Interviewer: The target is endoribonuclease YbeY from Desulfovibrionaceae.

Target sequence: MTCDISIVNETRLDPRFPFSRHELGDLMNILLDSLGLEGCSLVIKLVADQEIARLNKEFMGCVGPTNVLSFPVADEPELGVRQEGEGPVFLGELALSVDAVGREASLYGQPPVLHLARLLAHGTLHLAGYDHGDSMYDMTDAAVDRVQLEYAVVE

Starting minibinder: SPRIELPEDDPYVRAFERFVRRESGNDDFDVVGTRSGDDLFFNVAIRNFDFDANQPLPPGNWDDHFFVLEDGEFILISYKEWQELLRQQ

Here is the predicted structure of the unmutated complex.
């Protein structure tokens, strides 16, 4: 099942790490399937550090940029079996800093695609109502491992 | 083989820019050319155009793509295909 994923690119991606909108959608379908969220939809906004810092201050009351912000529609979304003819369950929106992906991947010695996948999985779990804990970290790790296998990432 | 970035005024980079402009009808893009072994790769970040679908995107949207130069033609490749080409070198 293909999830309904809307991607809004408000900034350029790094040309050394190009990932087309189609490929980003494919990546998100892999992540949603790994996370057990294949019947869901979300919006992903790709932004620069300046914009995510603005969002962080406006909506979280925090100073400075962060790597990802989650804007869930509900605190505990209803993820049960949907009726035939119903659209996917809309989880909400992620804002992701492209600058943070590049910077953190370099800092941690990680391929940028795997760090991107980690941030997206983490943010998606927040949209789905998970909080920080061992289960969330284990789910994120598993999703990233699946992306590494699917894309045969060369380190 | 190590990847070596081509200068912005490299004739192949200029040729790729003309190709992108021709195919997309768009001037709002950034390109990087790299050499790895015998292969020339070209990455483009382009606004308002989708090379996978060969059609315009809604205003304000960016997309990113890989191309390889093969037998005088710029060939669109996926991220997976690019990774496979790197392994063969």
């Amino acid at each position: 099942m293909t999830c309904d994923i809307s991607i809004v690119n408000e900034t350029r991606l790094d040309p050394r790490f190009p990932f087309s909108r189609h490929e980003l959608g494919d990546l998100m379908n892999i992540l949603l399937d790994s996370l057990g969220l294949e019947g869901c939809s979300l919006v992903i906004k790709l932004v620069a550090d300046q914009e995510i810092a603005r969002l962080n201050k406006e909506f979280m009351g925090c100073v400075g940029p962060t790597n990802v912000l989650s804007f869930p529609v509900a605190d505990e979304p209803e993820l049960g079996v949907r009726q035939e003819g119903e659209g996917p369950v809309f989880l909400g929106e992620l804002a992701l800093s492209v600058d943070a992906v590049g910077r953190e991947a370099s800092l941690y010695g990680q391929p940028p695609v795997l760090h991107l996948a980690r941030l997206l999985a983490h943010g998606t779990l927040h949209l789905a109502g998970y909080d920080h804990g061992d289960s969330m970290y284990d789910m994120t790790d598993a999703a990233v491992d699946r992306v590494q296998l699917e894309y045969a990432v060369v380190e | 083989s190590p990847r070596i970035e081509l200068p912005e005024d490299d004739p192949y980079v200029r040729a790729f820019e003309r190709f992108v402009r021709r195919e997309s009808g768009n001037d709002d893009f950034d390109v990087v050319g790299t050499r790895s072994g015998d292969d020339l790769f070209f990455n483009v970040a382009i606004r308002n155009f989708d090379f996978d679908a060969n059609q315009p995107l809604p205003p304000g949207n960016w997309d990113d793509h890989f191309f390889v130069l093969e037998d005088g033609e710029f060939i669109l490749i996926s991220y997976k295909e690019w990774q496979e080409l790197l392994r063969q070198q």

All structures and binding changes here come from a computational model, and none is measured.

Would the binder's V32Y variant bind more weakly than the starting design, or more strongly?

Designer: Far more weakly, the prediction says. V32, on the binder's first strand, has no steady contact with the target, and with tyrosine there the model cannot place the binder reliably. No lost contact explains this, though the large ring may simply lack room.

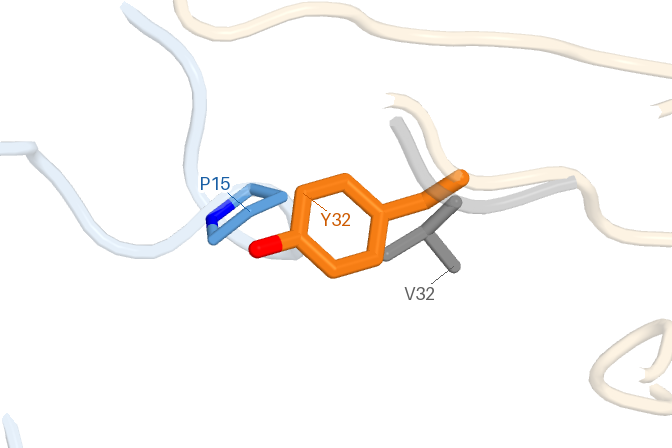
V32Y laid onto the earlier pose near target P15, with the old side chain gray, the new one orange and the target blue. The close-ups each come from a single predicted structure, whose polar contacts are dashed; the text goes by what most predictions agree on, which may be fewer bonds.

Interviewer: Is N61Q+Y79F a stronger binder than the baseline, our best design so far?

Designer: No, it is predicted to be equivalent. Glutamine at loop position 61 keeps the hydrogen bond to target R21. On the binder's second helix, F79 rests against target F19, V113 and Y151 as tyrosine does, and its backbone still bonds to target E23, so the hydroxyl seems dispensable here. Binder D64 loses its backbone bond with target S20. The start remains the baseline.

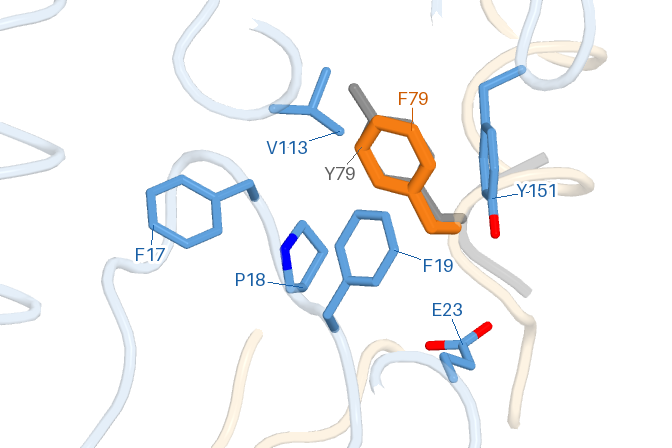
Y79F among target F17, P18, F19, E23, V113 and Y151.

Interviewer: How does N61Q+S78T rank: better, worse or equivalent?

Designer: Better, by prediction. Q61 again bonds to target R21. Loop residue S78 only grazes target E23, whereas threonine, with its extra methyl group, packs against it. Binder Y79 and W82 also gain contact with target E155, Y79 with a hydrogen bond. Threonine is a plausible contributor, but neither substitution is tested alone. Both enter the baseline.

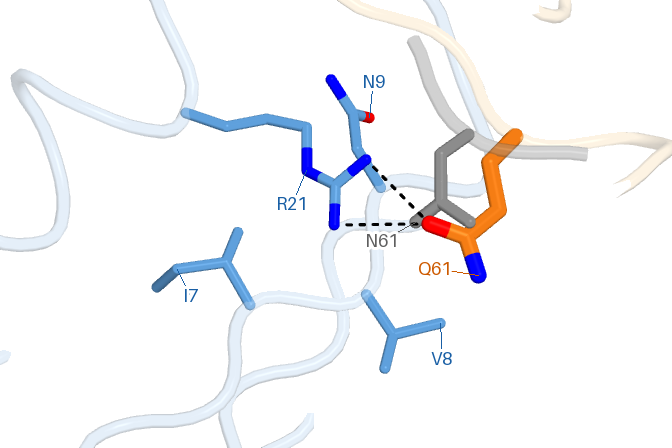
N61Q beside target I7, V8, N9 and R21.

Interviewer: Is N43W predicted to bind more strongly?

Designer: No, it appears to bind far more weakly. N43, on the binder's second strand, lies against target P15 and hydrogen-bonds to its backbone. The tryptophan candidate has no convincing docked arrangement. A bulky indole probably cannot fit where the small amide reaches the backbone.

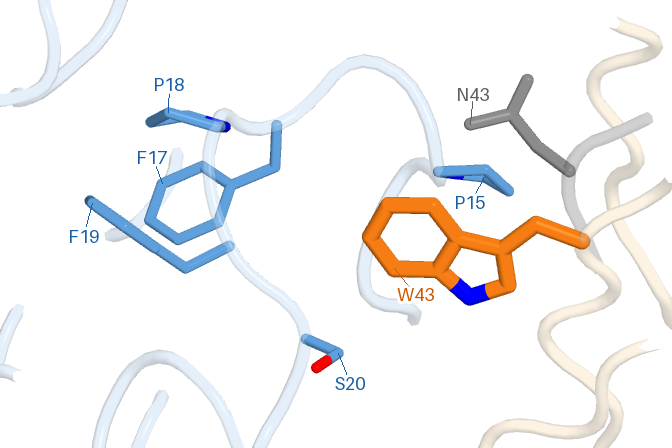
N43W with target P15, F17, P18, F19 and S20.

Interviewer: Would K80M weaken binding or strengthen it?

Designer: Weaken it, in the model. K80, on the binder's second helix, touches target E150 and Y151 and forms a salt bridge with E150. Methionine keeps only the Y151 contact, and binder Y79 and Q83 lose interactions with target E155. A long, uncharged chain apparently does just part of lysine's job.

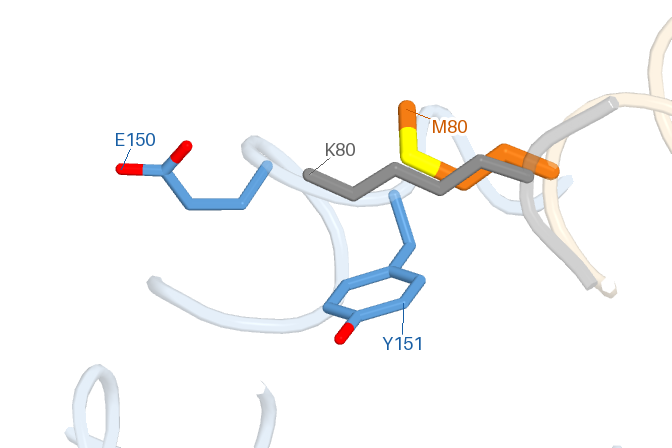
K80M next to target E150 and Y151.

Interviewer: Is D63A a stronger binder than the baseline?

Designer: No, it is computed to be much weaker. D63, on the binder's third strand, sits against target R21 and hydrogen-bonds to its backbone. With alanine, the binder's placement becomes uncertain. A methyl group cannot accept that bond, which suggests the aspartate helps anchor the strand.

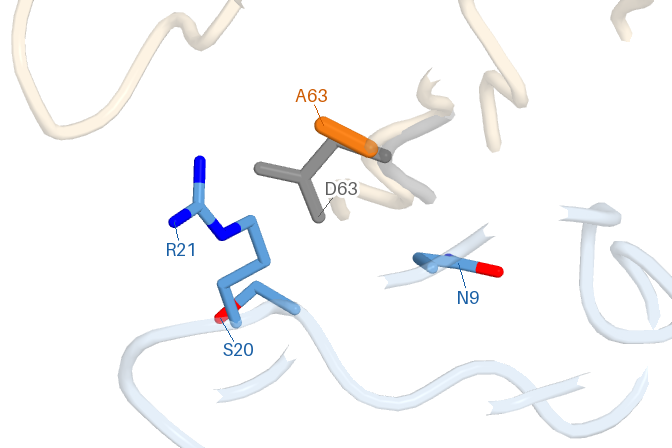
D63A near target N9, S20 and R21.

Interviewer: Evaluate A45D+Q83L: better, worse or equivalent?

Designer: Far worse, as modelled. A45, on the binder's second strand, touches target R12, while Q83, on its second helix, bonds to the backbone of target V154 and E155. This candidate yields no dependable complex. Leucine cannot make those side-chain bonds, and aspartate may crowd a tight site, but their effects cannot be separated.

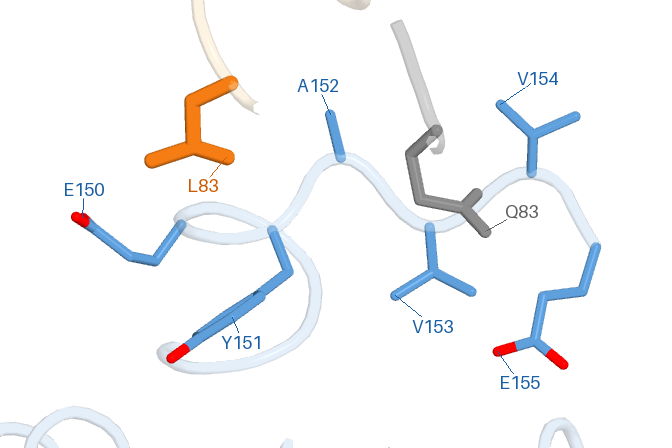
Q83L laid onto the earlier pose, with target E150 through E155.

Interviewer: Is A45E+K80E predicted to bind more strongly?

Designer: No, it appears weaker. E45 only skims target R12 through P15, giving up alanine's packing against R12. E80 loses the salt bridge to target E150 and hardly reaches that region, and binder Y79 and W82 let go of target E155. Repulsion from E150 would fit the K80M result, although either substitution could contribute.

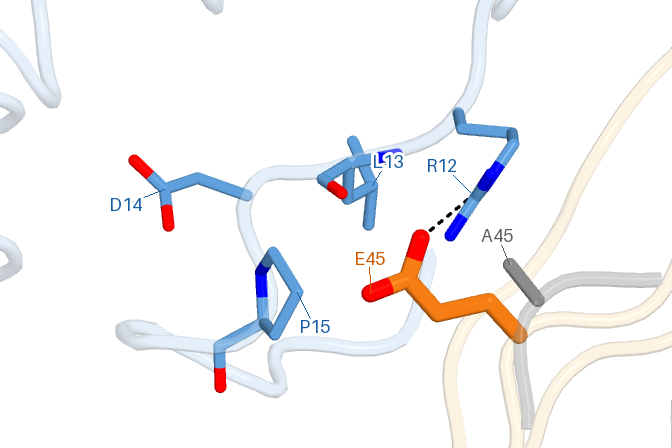
A45E alongside target R12, L13, D14 and P15.

Interviewer: Would W62Q bind more weakly than the baseline, or more strongly?

Designer: Much more weakly is the expectation. W62, on the binder's third strand, bonds through its backbone to target N9 and lies against target T11 and R12. Glutamine leaves the binder without a reliable position. It has the same backbone groups, so I infer that the broad ring helps hold them in place.

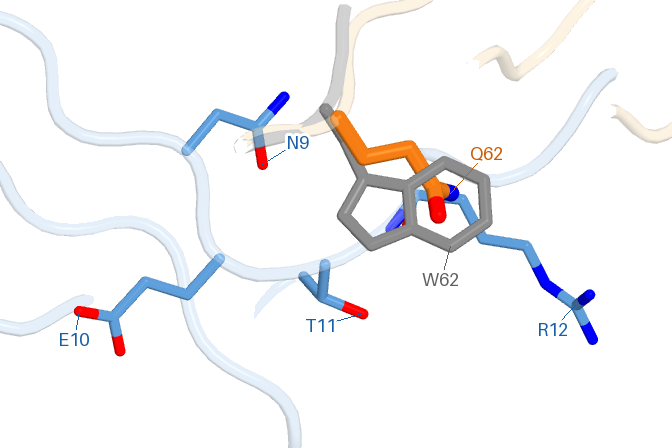
W62Q laid onto the earlier pose, beside target N9, E10, T11 and R12.

Interviewer: Is D64V a stronger binder?

Designer: Yes, far stronger in the prediction. D64, also on the binder's third strand, touches target L13 and bonds to its backbone. Valine gives up that bond and nestles against both L13 and F17 of the target. These nonpolar neighbours probably suit it better than a carboxylate, which is costly to strip of water. Although binder Y79 loses its contacts with target E155, D64V joins the baseline.

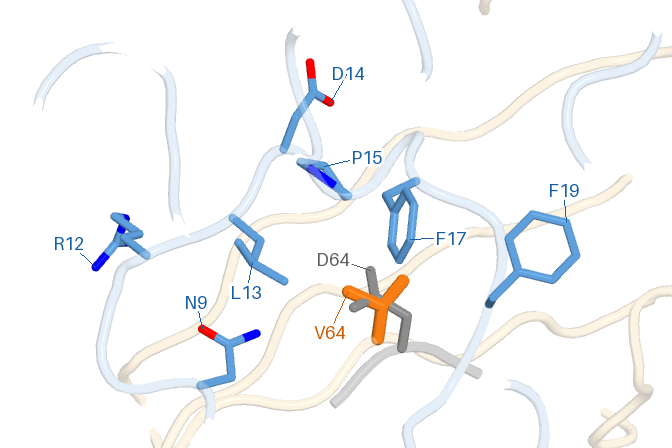
D64V with target residues including L13, P15, F17 and F19.

Interviewer: Is W62Y better, worse or equivalent?

Designer: Far worse, computationally. In this baseline W62 spans target E10, T11 and R12 and pairs its backbone with target N9. With tyrosine, no trustworthy binding arrangement emerges. An aromatic ring alone seems insufficient, and the site may need the indole's size and shape.

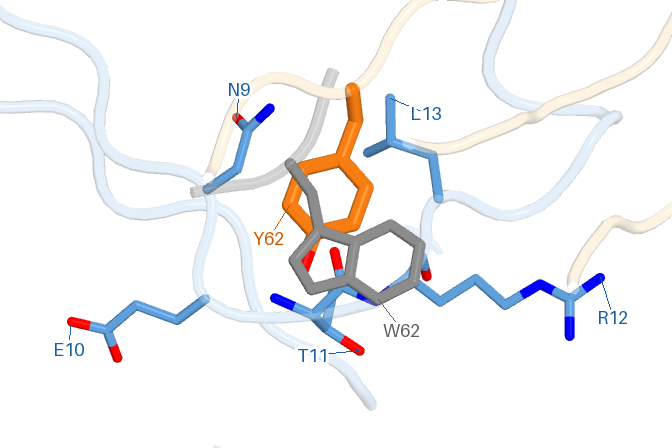
W62Y beside target N9 through L13.

Interviewer: Is E5D predicted to bind more strongly?

Designer: No, it appears comparable. Either acid at this binder loop position forms a salt bridge with target R16, so the loop or the flexible arginine presumably accommodates the shorter chain. The baseline keeps E5.

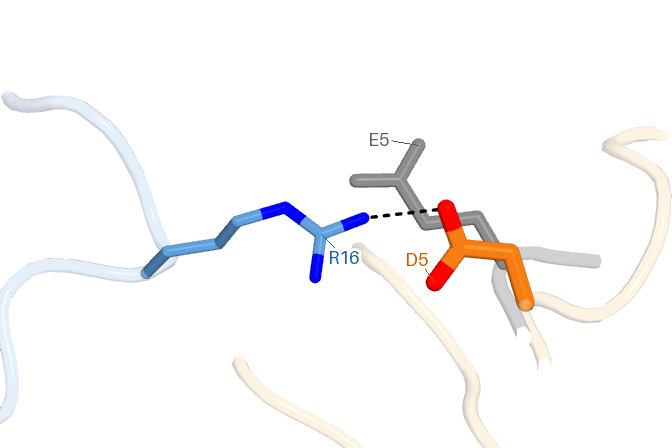
E5D with target R16.

Interviewer: Would G60Y bind more weakly or more strongly?

Designer: Probably neither, as the predictions are roughly equal. Glycine in this binder loop only brushes target N9 and E10, and tyrosine does no more despite its size. Target R21 trades its hydrogen bond with binder Q61 for a salt bridge with binder D50, perhaps an even exchange. G60 stays.

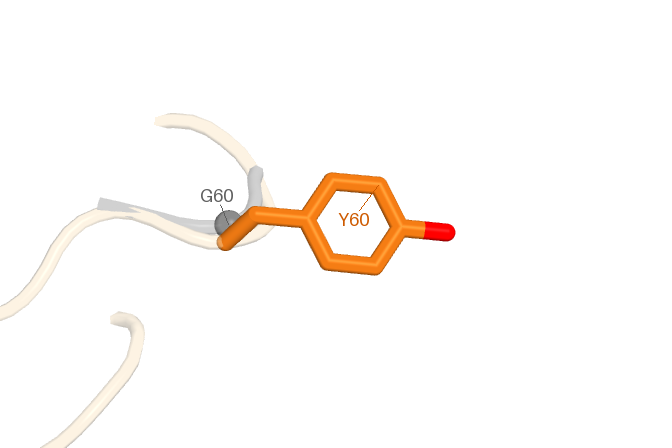
G60Y, with no target residue near enough to draw.

Interviewer: Is D63V a stronger binder than the baseline?

Designer: No, it is predicted to be weaker. Valine still touches target R21, but loses aspartate's bond to that backbone and its contact with target S20. Binder D52, W62 and V64 also lose contacts, while binder F66 gains one with target F19. Together with D63A, this points to a need for a hydrogen-bond acceptor here, even though valine suits the very next position.

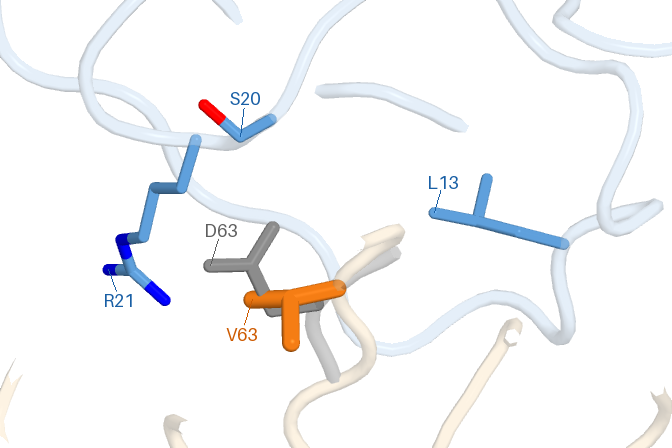
D63V near target L13, S20 and R21.

Interviewer: How does W62N rank: better, worse or equivalent?

Designer: Much worse, in the model. Asparagine makes no lasting target contact, so the pairing with target N9 and the packing along E10 to R12 disappear. The binder shifts, and its A45, D52 and Q61 lose their respective contacts with target L13, S20 and R21. That supports reading tryptophan as an anchor for the whole interface.

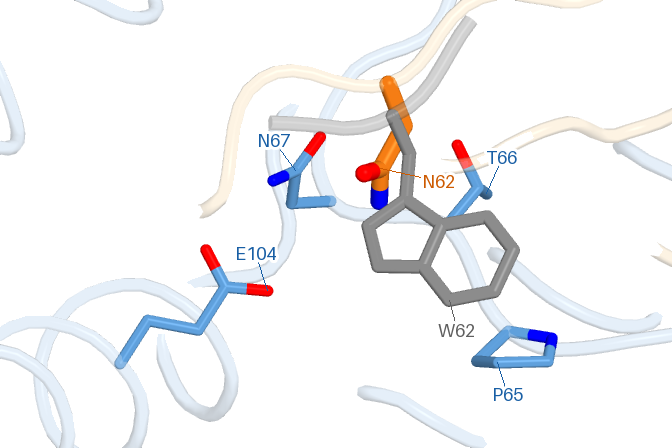
W62N with the old binder laid onto the new pose, near target P65, T66, N67 and E104.

Interviewer: Is N43V predicted to bind more strongly?

Designer: No, it appears far weaker. Valine keeps the contact with target P15 but cannot make asparagine's bond to its backbone, and binder V64 loses touch with target F17. Since a compact replacement fares badly as well as tryptophan, the hydrogen bond probably matters beyond any question of size.

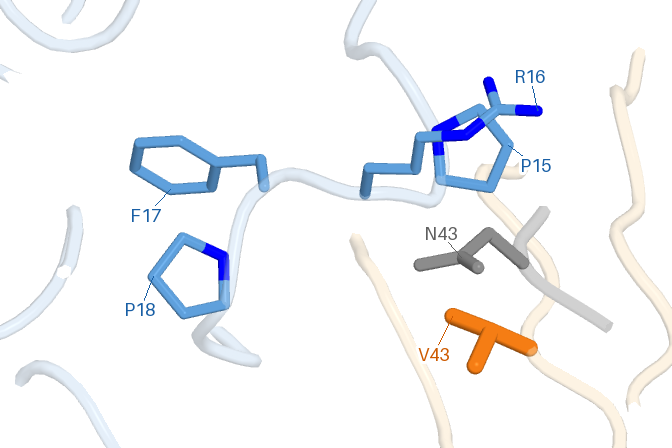
N43V with target P15, R16, F17 and P18.

Interviewer: Would F66R weaken binding or strengthen it?

Designer: Strengthen it, by prediction. F66, on the binder's third strand, has no consistent target contact in this baseline. Arginine hydrogen-bonds to the backbone of target P18, and binder L86 gains contact with target V154. A long side chain tipped with donors can plausibly satisfy a carbonyl that phenylalanine cannot. F66R is carried forward.

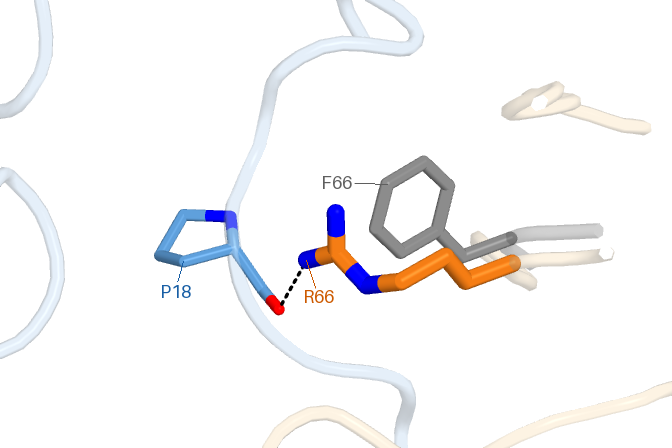
F66R beside target P18.

Interviewer: Is E5S a stronger binder than that baseline?

Designer: No, the model rates it equivalent. Serine loses the salt bridge to target R16 and finds no steady partner, while binder D52 gains contact with target H22. The bridge may add little, as is common for charges exposed to water, or the new contact may compensate. E5 stays.

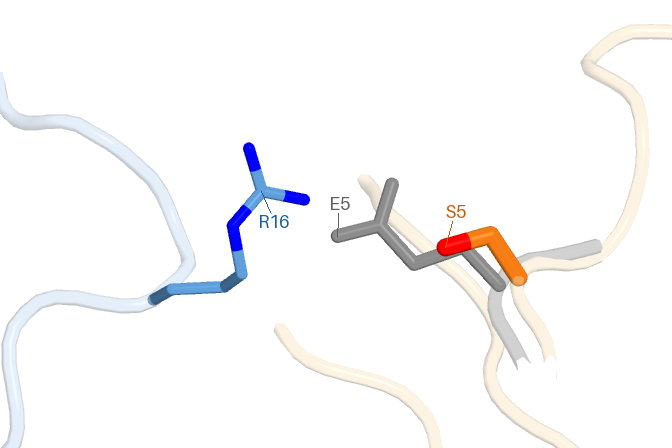
E5S with target R16.

Interviewer: Which candidate ranks highest overall?

Designer: The one carrying N61Q+D64V+F66R+S78T. It is predicted to bind far better than the start, and its interface is modelled with confidence.

Its sequence: SPRIELPEDDPYVRAFERFVRRESGNDDFDVVGTRSGDDLFFNVAIRNFDFDANQPLPPGQWDVHRFVLEDGEFILITYKEWQELLRQQ

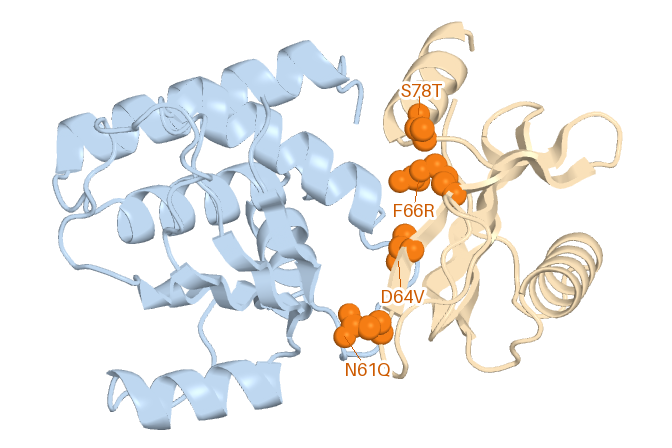
The whole final complex, with the target pale blue, the binder pale orange and side chains that differ from the start as orange spheres.

Interviewer: What does this target want from a binder?

Designer: The predictions favor strands that closely match the target's stretch from N9 to R21. On the binder, that means tryptophan at 62 lying along target E10 to L13, and a compact nonpolar valine at 64 against target L13 and F17. Around them, polar side chains reach the target's backbone: binder N43 to P15, binder D63 to R21 and binder R66 to P18.

Around the binder's second helix, they favor an aromatic ring at 79 and a positive charge at 80 facing target E150. Binder T78 and Q61 are supported as a pair, and keeping A45 and Q83 is prudent, although that evidence also comes from combined substitutions. Binder positions 5 and 60 tolerate the changes tried without benefiting.

The predictions argue against replacing W62, even with tyrosine, putting a large ring at 32 or 43, removing the hydrogen-bonding groups at 43 or 63, and neutralizing or reversing the charge at 80.